The target was a nucleotidyl transferase toxin of the AbiEii family, from a type IV toxin-antitoxin system in Bacillales.

Target sequence: MGCNMRLNHLPGLTKPLLITAESLNRAEQVWLLGGSCSLLLQGVKLEKAPRDIDIYADAGGISKLHRELNFWAAVTPHLDEEGMYKSVLSHYAIEGYPVELVGGFSVTSHDSAYHVEVEHLLYDWAPENRIQDVSFRLMPLSHELVFNVLRDREDRYKAIADVIWQQPENHAELLKMILSRNNWSQSHLSIIHRLTGITL

Its site combined an exposed, partly aromatic sheet with an acidic edge and a nearby cluster of arginines. The binder was a nanobody, numbered here sequentially along its chain.

Starting design: EVQLVESGGGLVQAGGSLRLFCAASGFTVSSSSIAWLRQAPGKRREWVALISSQGILYYADSVKDRFTISRDNAKNTVSLQMNSLKPEDTAIYFCARLQPGDDHLWGQGTQVTVSS

A model of the two together, with the target as the first chain:
């Protein structure tokens, strides 16, 4: 693999991540670490260092997760609809790092509609990660692939696909389930097929 | 390309006023959540104000009633009106477009210095 950023090479990121994960684990609610932090932990090459920490959960779990982060809250959970995105969104500042809690995430892009199902689909496929005895699960790369296709981040989805092809058997079945449970335009399906070789 | 550029910073006496601007290119501020954050020397970055995509306003307690965030859709800018400035408001002020995921867009920052 070529040179890529690692989480432990980023000053100031590890401590806020550990505090966040330890706090959220106390809520006994299903959550996943997503975004650029999750991508780095899964070996995806990024051009820029992560500047925030993104947490995903289903909407029903948000109140308990928020309770564990409330000390650091800048914006408490509220329904947010912006452009192609809909979520129950909240923001925190933990050790100088922005943390975002995203509940019930939905993405609409042209004729495609994707509703993110953390507990009922993604969690069982999410790789476990451990840093300094703190365990948490990572948003699966199949999710991150389709999310970045929907928002037209070619740099991002190509880098994700490169990692998927190292062990395609670990990702193909979940990707098919994501595709079958949601609505996808032909143009988005064509991109996903070219990247992965997966039909349907 | 998608970009945010801050302007309007400078040196001001305590009790004075300053207006910061955040100019967007490559997207429209009318449908975006835009925040102002600041970082004082030796301190961690903190939230200052936010205007949501639906127009809901949030202010940090330390600036409530002194600062006003507003959106100008015609100019595609978000501004921060800062009144009754105090030396503790001295910081680099950043604007950011917030969206779910790791796709937040940050400006370069503008310095505000409040002399006593």
């Amino acid at each position: 693999m070529g040179c890529n950023m690692r989480l432990n090479h980023l000053p100031g990121l590890t401590k806020p991540l550990l505090i966040t994960a330890e706090s959220l684990n106390r809520a006994e609610q299903v959550w996943l670490l997503g975004g650029s932090c999750s991508l780095l932990l899964q070996g995806v090459k990024l051009e820029k260092a992560p500047r925030d920490i993104d947490i995903y959960a289903d909407a029903g779990g948000i109140s308990k997760l928020h309770r564990e982060l409330n000390f650091w809250a800048a914006v408490t959970p509220h329904l947010d609809e912006e452009g192609m995105y809909k979520s129950v969104l909240s923001h925190y500042a933990i050790e100088g790092y922005p943390v975002e809690l995203v509940g019930g995430f939905s993405v609409t892009s042209h004729d495609s509609a994707y509703h993110v199902e953390v507990e009922h689909l993604l969690y069982d496929w999410a790789p476990e990660n451990r840093i300094q005895d703190v365990s948490f699960r990572l948003m699966p790369l199949s999710h991150e692939l389709v999310f970045n296709v929907l928002r037209d981040r070619e740099d991002r989805y190509k880098a994700i696909a490169d990692v998927i092809w190292q062990q395609p058997e670990n990702h193909a079945e979940l990707l098919k389930m994501i595709l079958s449970r949601n609505n996808w335009s032909q143009s988005h399906l064509s991109i996903i097929h070219r990247l992965t070789g997966i039909t349907l | 390309e998608v970009q945010l550029v801050e302007s309007g910073g400078g040196l001001v006496q305590a009790g004075g006023s300053l207006r910061l601007f955040c100019a967007a290119s490559g997207f429209t501020v009318s449908s975006s959540s835009i925040a102002w954050l600041r970082q004082a020397p030796g301190k961690r970055r903190e939230w200052v104000a936010l205007i949501s995509s639906q127009g809901i306003l949030y202010y940090a307690d330390s600036v409530k009633d002194r600062f006003t965030i507003s959106r100008d859709n015609a100019k595609n800018t978000v501004s921060l009106q800062m009144n009754s400035l105090k030396p503790e408001d001295t910081a680099i002020y950043f604007c950011a477009r917030l969206q779910p995921g790791d796709d937040h867009l940050w400006g370069q920052g503008t310095q505000v210095t409040v002399s006593s």

All structures and binding outcomes below were computed, and none was measured. The starting design, the first lead, placed CDR1 and CDR2 against target E81 and E82 and framework W47 against target A74, H91 and A93. Its CDR3 reached from target Y85 to R151, R153 and R156.

Round 1 made the CDR2 changes S53H and Q54L. Both original residues hydrogen-bonded to the backbone of target E81, and S53 also lay against target E82. With these changes, predicted binding went down. The variant had no reliable pose, so its contacts were unknown. Leucine cannot make a side-chain hydrogen bond and histidine may have crowded this edge, but the effects could not be separated.

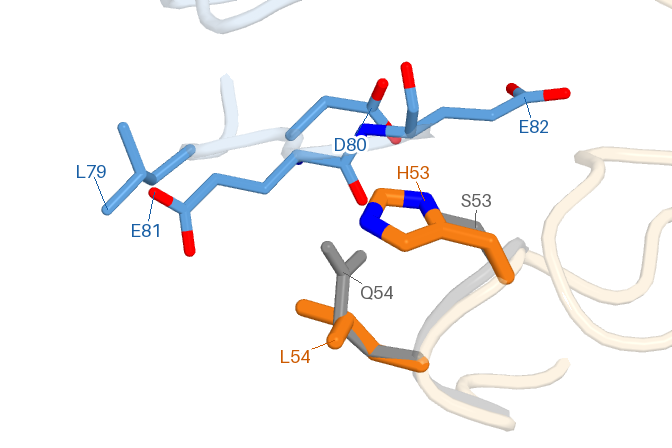
S53H and Q54L, overlaid on the earlier pose near target L79, D80, E81 and E82, with old side chains gray, new ones orange and target residues blue. The close-ups each come from a single predicted structure, whose polar contacts are dashed; the discussion ignores those that don't recur across predictions.

Round 2 combined S33G, Q54R, G101L and D103N. Binder S33 hydrogen-bonded to target E82, and Q54 to the E81 backbone. In CDR3, G101 skimmed target D52, D54, Y56, E100 and F147, while D103 formed salt bridges with target R151 and R153. Swapped into the current lead, the set severely impaired predicted binding. No dependable pose emerged. Removing a hydroxyl and a charge may have weakened separate anchors at once.

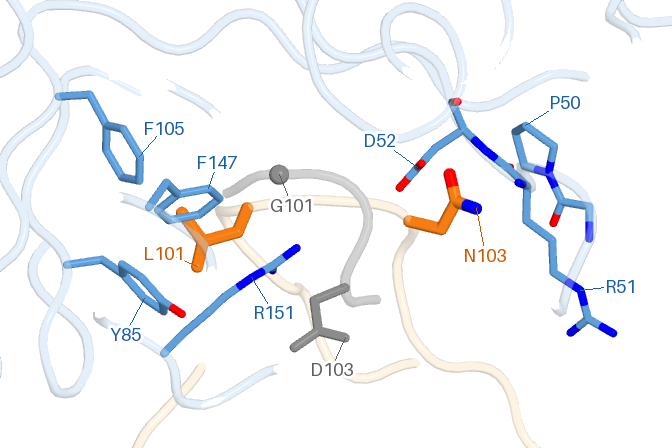
G101L and D103N, overlaid on the earlier pose near target D52, Y85, F105, F147 and R151.

Round 3 tried S31L, L98Q, P100M and D102R. Binder S31 grazed target E82 and G83, L98 rested on target H91, and P100 sat against target Y85, V102 and F105. Binder D102 paired with target R151 and R156 and hydrogen-bonded to S36 and D54. The computed verdict was greatly reduced binding, with no trustworthy pose. A positive charge beside the target's arginines was a plausible cause, as was the loss of proline's rigidity.

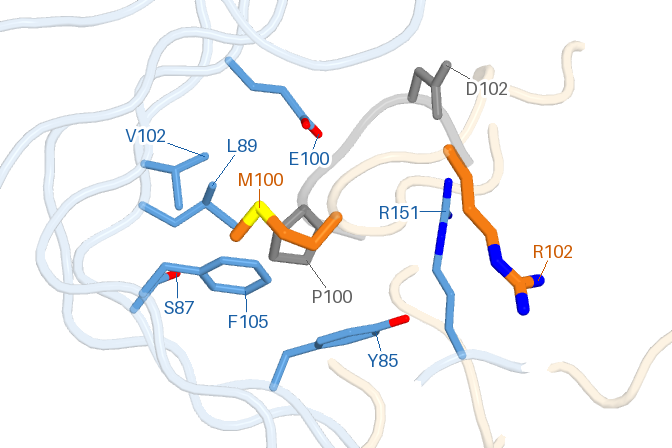
P100M and D102R, with target Y85, L89, V102, F105 and R151.

Round 4 tested S31G alone, at the CDR1 serine that grazed target E82 and G83. It appeared inconsequential for predicted binding and was not adopted. Glycine still brushed E82, suggesting that the serine side chain had contributed little.

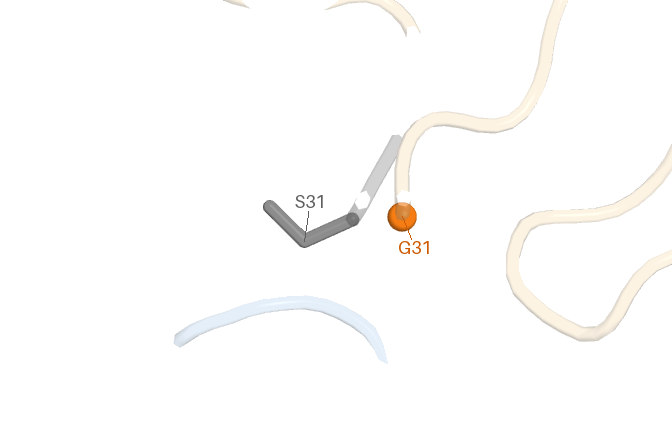
S31G, with no target residue close enough to be drawn.

Round 5 introduced R97Q in CDR3, where the arginine made only glancing contact with target E82. The prediction flagged it as probably indistinguishable from the current lead, which stayed. Glutamine was just as peripheral. Elsewhere, binder D102 gained a salt bridge with target R153 and Q99 lost its packing on target Y85, among other shifts that may have balanced out.

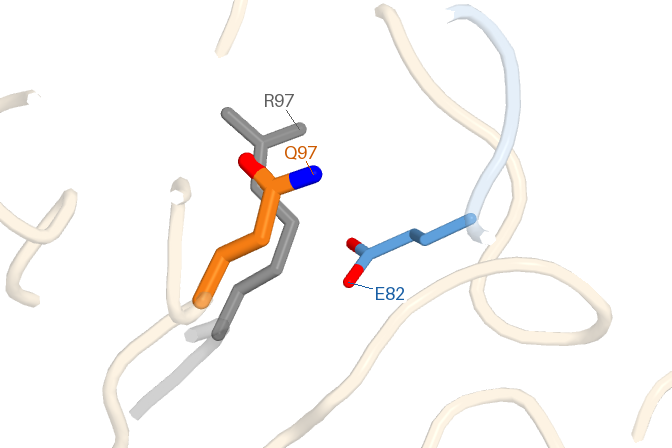
R97Q, beside target E82.

Round 6 joined S33N and L50G to G101L and D103N. Binder S33 hydrogen-bonded to target E82, and L50 in CDR2 lightly touched target V75 and H91. G101 lay loosely over the target's sheet, and D103 paired with its arginines. The variant was predicted to bind far less avidly than the current lead and could not be placed with confidence. It shared G101L and D103N with round 2, but both rounds also altered S33, so the cause remained open.

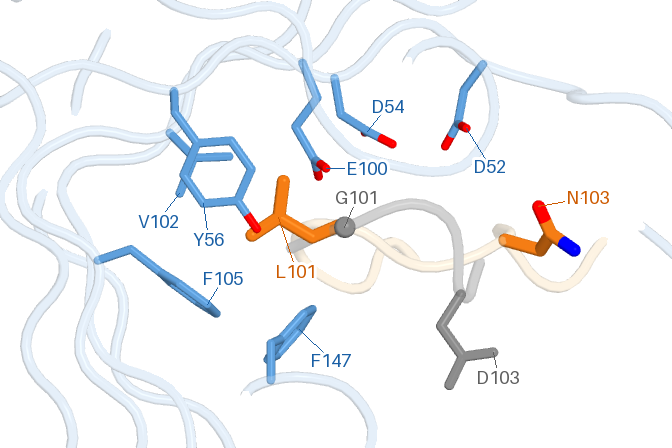
G101L and D103N, with target D54, Y56, E100, V102, F105 and F147.

Round 7 paired P100F with D102K, replacing the proline against target Y85, V102 and F105 and the aspartate bridging to target R151 and R156. Predicted binding fell sharply, and the pose was uncertain. As in round 3, a bulkier residue at binder position 100 came with a positive charge at 102, so crowding, loop distortion or repulsion could each have been responsible.

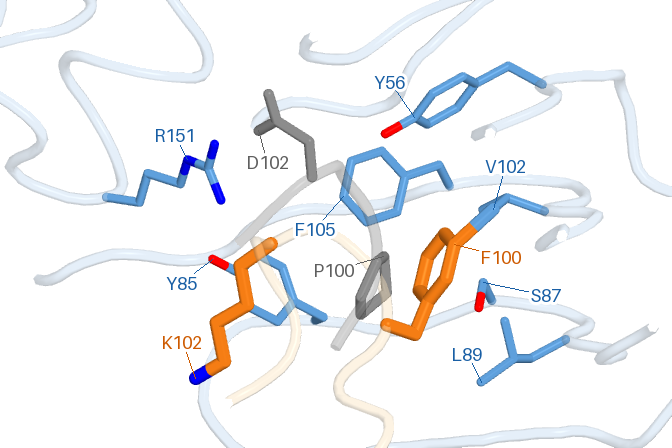
P100F and D102K, with target Y56, Y85, L89, F105 and R151.

Round 8 made S33G, P100S, D102N and H104F. Besides the binder's S33 bond to target E82, its P100 packing and its D102 salt bridges, this involved H104, which hydrogen-bonded to target D52. Placed in the current lead, the changes badly impaired modelled binding. There was no credible pose to inspect, and the simultaneous loss of several polar interactions was one possible explanation.

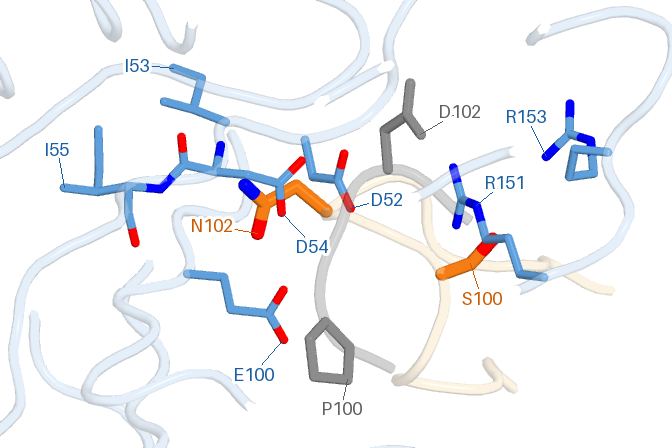
D102N and P100S, overlaid on the earlier pose near target D52, D54, E100, R151 and R153.

Round 9 combined Y58T and D103E. Binder Y58 in CDR2 lay against target V75, and D103 bridged to target R151 and R153. The predicted verdict was reduced binding, without a reliable pose. Glutamate kept the charge but extended its reach, while threonine removed an aromatic surface. Either might have spoiled the fit.

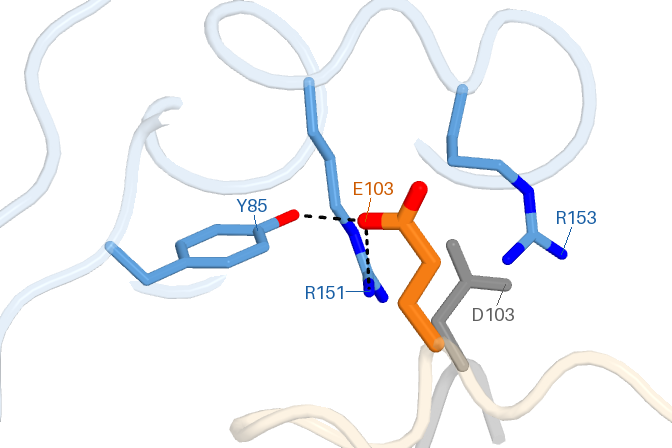
D103E, with target Y85, R151 and R153.

Round 10 tried S32W and R97F, at binder residues that only skirted target E82. The pair appeared detrimental to predicted binding and gave no convincing pose. The sparse original contacts did not explain this, though large aromatics may have suited the acidic edge poorly or disturbed the binder's loops.

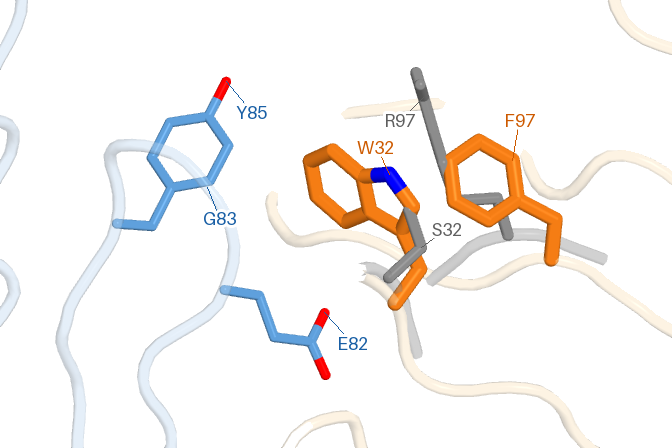
S32W and R97F, with target E82, G83 and Y85.

Round 11 tested D103P alone, at the aspartate paired with target R151 and R153. It was flagged in the prediction as probably much looser than the current lead. The pose was unresolved. Proline removes both the carboxylate and the backbone NH and restricts the loop, so the cost need not have come from charge alone.

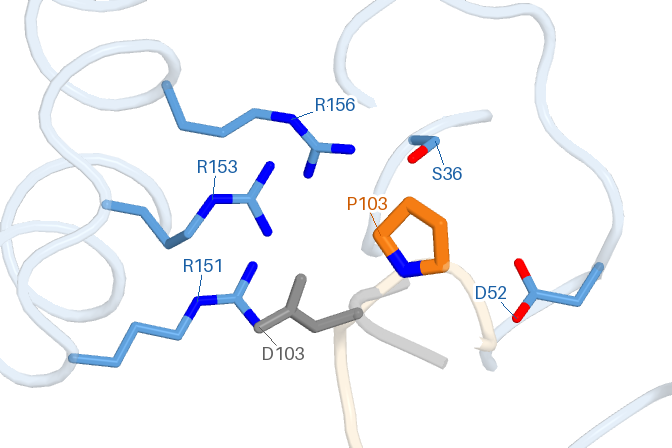
D103P, with target S36, D52, R151, R153 and R156.

Round 12 made the CDR2 changes L50F and Y58F. The leucine had lightly touched target V75 and H91, and the tyrosine had rested on V75. The variant was expected to bind more avidly and became the current lead. Binder F50 packed against target V75 and H78, and F58 against V75 and T76. Binder W47 also reached V75 and S33 gained a hydrogen bond to target D80, while D102 lost some contacts with target G35 and S36. The rings probably enclosed the nonpolar valine more fully, although neither change was tested alone.

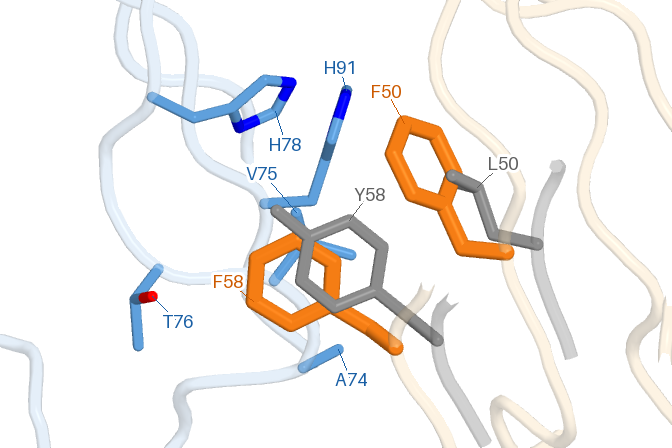
Y58F and L50F, with target A74, V75, T76, H78 and H91.

Round 13 introduced D102Y into this lead, whose aspartate formed salt bridges with target R151 and R153. Predicted binding went down, and the change was dropped. Tyrosine packed against target Y85 and R151 and hydrogen-bonded to Y85, and binder R97 gained a salt bridge with target E82. These apparently did not make up for losing the negative charge near the arginines.

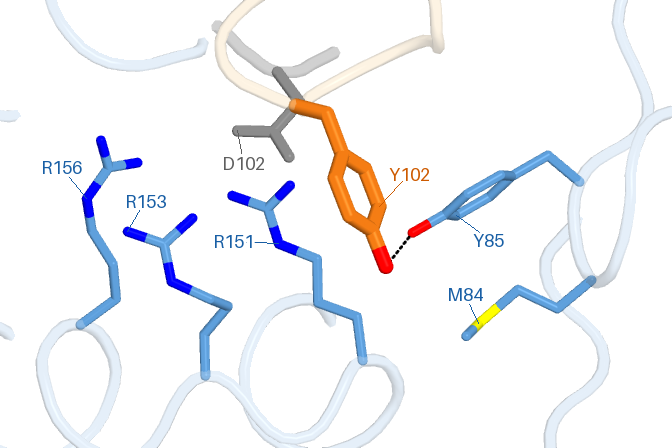
D102Y, with target M84, Y85, R151, R153 and R156.

Round 14 tested Q99R, at a CDR3 glutamine lying against target Y85. Swapped into the current lead, it boosted predicted binding and was carried forward. Arginine kept the Y85 contact and added packing and a salt bridge with target E82, while binder D103 gained a hydrogen bond to Y85. A long, positively charged side chain likely suited this spot because it could lie along the ring and still reach the carboxylate.

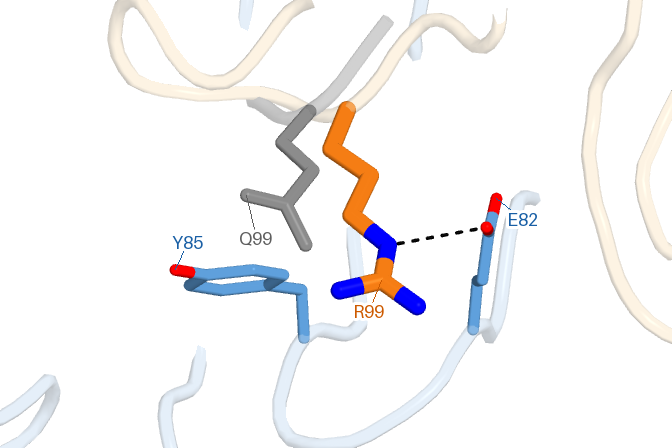
Q99R, with target E82 and Y85.

Round 15 combined S31G, I56E, L98V and G101M. Binder S31 grazed target E81 and E82, I56 grazed target H78, and L98 rested on target H91. Binder G101 made backbone hydrogen bonds to target E100 and R151. The computed verdict was improved binding, and all four changes entered the lead.

Binder M101 kept those backbone bonds and packed against target D54, Y56, V102, F105 and F147, whereas G31, E56 and V98 made only marginal contact. Elsewhere, binder S52 met target H78, Q54 lost its bond to target E81, and D102 moved against target D52, losing its links to S36 and R156. Flexible methionine filling a largely nonpolar pocket was the likeliest source of the gain, but it was not isolated. Leucine at 101 had appeared only alongside other changes, so its failures did not show that the pocket lacked room.

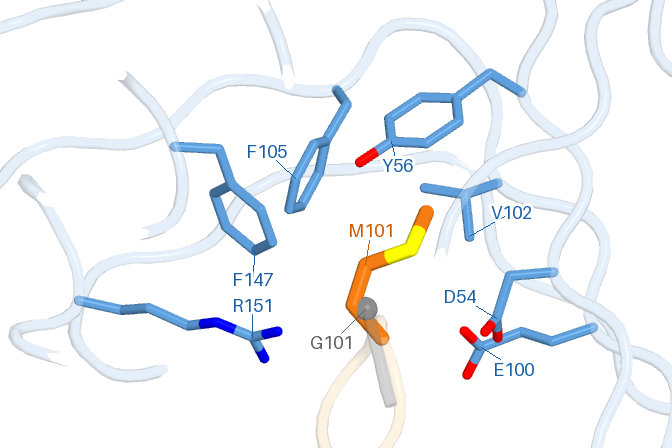
G101M, with target D54, Y56, E100, V102, F105, F147 and R151.

Round 16 tried V98K, where the binder's valine just brushed target E82 and H91. It appeared to make no difference to predicted binding, and valine was retained. Lysine only grazed E82 and formed no salt bridge, suggesting that a nearby opposite charge was of little use without the right geometry.

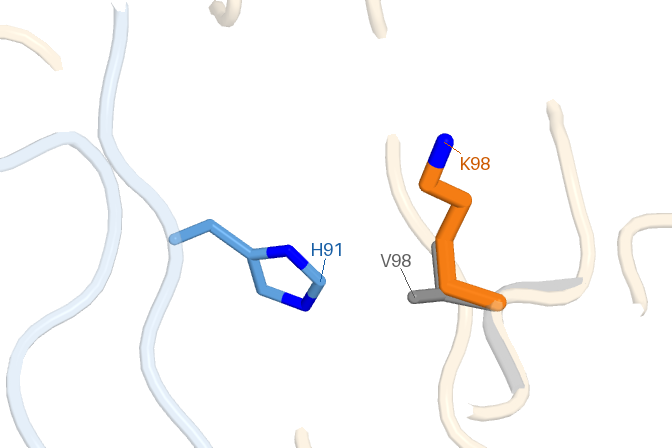
V98K, beside target H91.

Round 17 tested F58T, at the binder ring now packed against target V75, T76 and H78. The prediction flagged it as probably looser than the current lead, which was kept. Threonine scarcely reached target A74 and V75. Binder S53 also lost a hydrogen bond to target D80, and R99 its packing on target E82. The small side chain probably left this patch uncovered, consistent with Y58T in round 9.

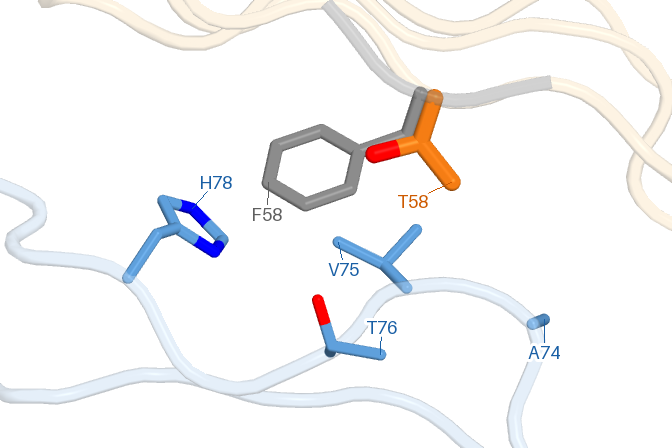
F58T, with target A74, V75, T76 and H78.

The best design was the lead from round 15, carrying S31G, L50F, I56E, Y58F, L98V, Q99R and G101M. It was predicted to bind far better than the starting design, and its interface was modelled with confidence.

Final design: EVQLVESGGGLVQAGGSLRLFCAASGFTVSGSSIAWLRQAPGKRREWVAFISSQGELFYADSVKDRFTISRDNAKNTVSLQMNSLKPEDTAIYFCARVRPMDDHLWGQGTQVTVSS

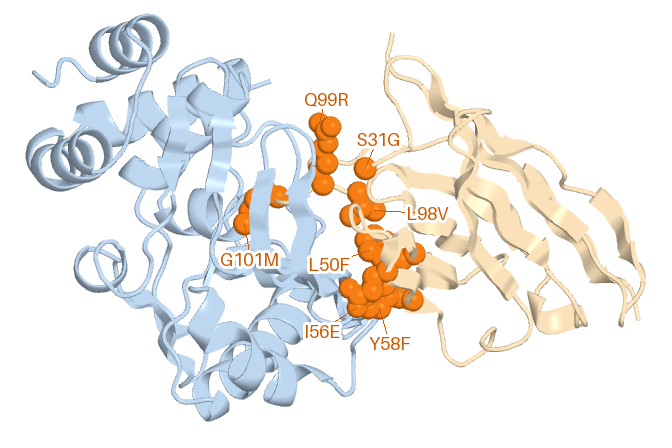
The whole final complex, with the target pale blue, the binder pale orange and the side chains that differ from the start as orange spheres.

For this target, the predictions favored aromatic cover over target V75, T76 and H78, supplied by binder W47, F50 and F58. At the acidic edge, target D80 to E82, they favored small hydrogen-bonding residues at binder positions 32, 33 and 53, plus an arginine at 99 spanning target Y85 and E82. Over the sheet, the best design held binder P100 against target Y85, L89 and F105, and a flexible hydrophobic side chain at 101 in the pocket lined by target Y56, V102, F105 and F147. Binder positions 31 and 98 looked more tolerant.

The predictions also favored keeping binder D102 and D103, since every variant replacing either fared worse. Their role was less certain, because the final model showed neither in a salt bridge: D103 bonded to target Y85, and D102 sat close to the like-charged target D52. The changes to avoid were a small residue at binder position 58, proline at 103 and tyrosine at 102. On evidence from combined changes only, so were positive charge at 102, replacement of S33 or P100, and paired large aromatics at 32 and 97.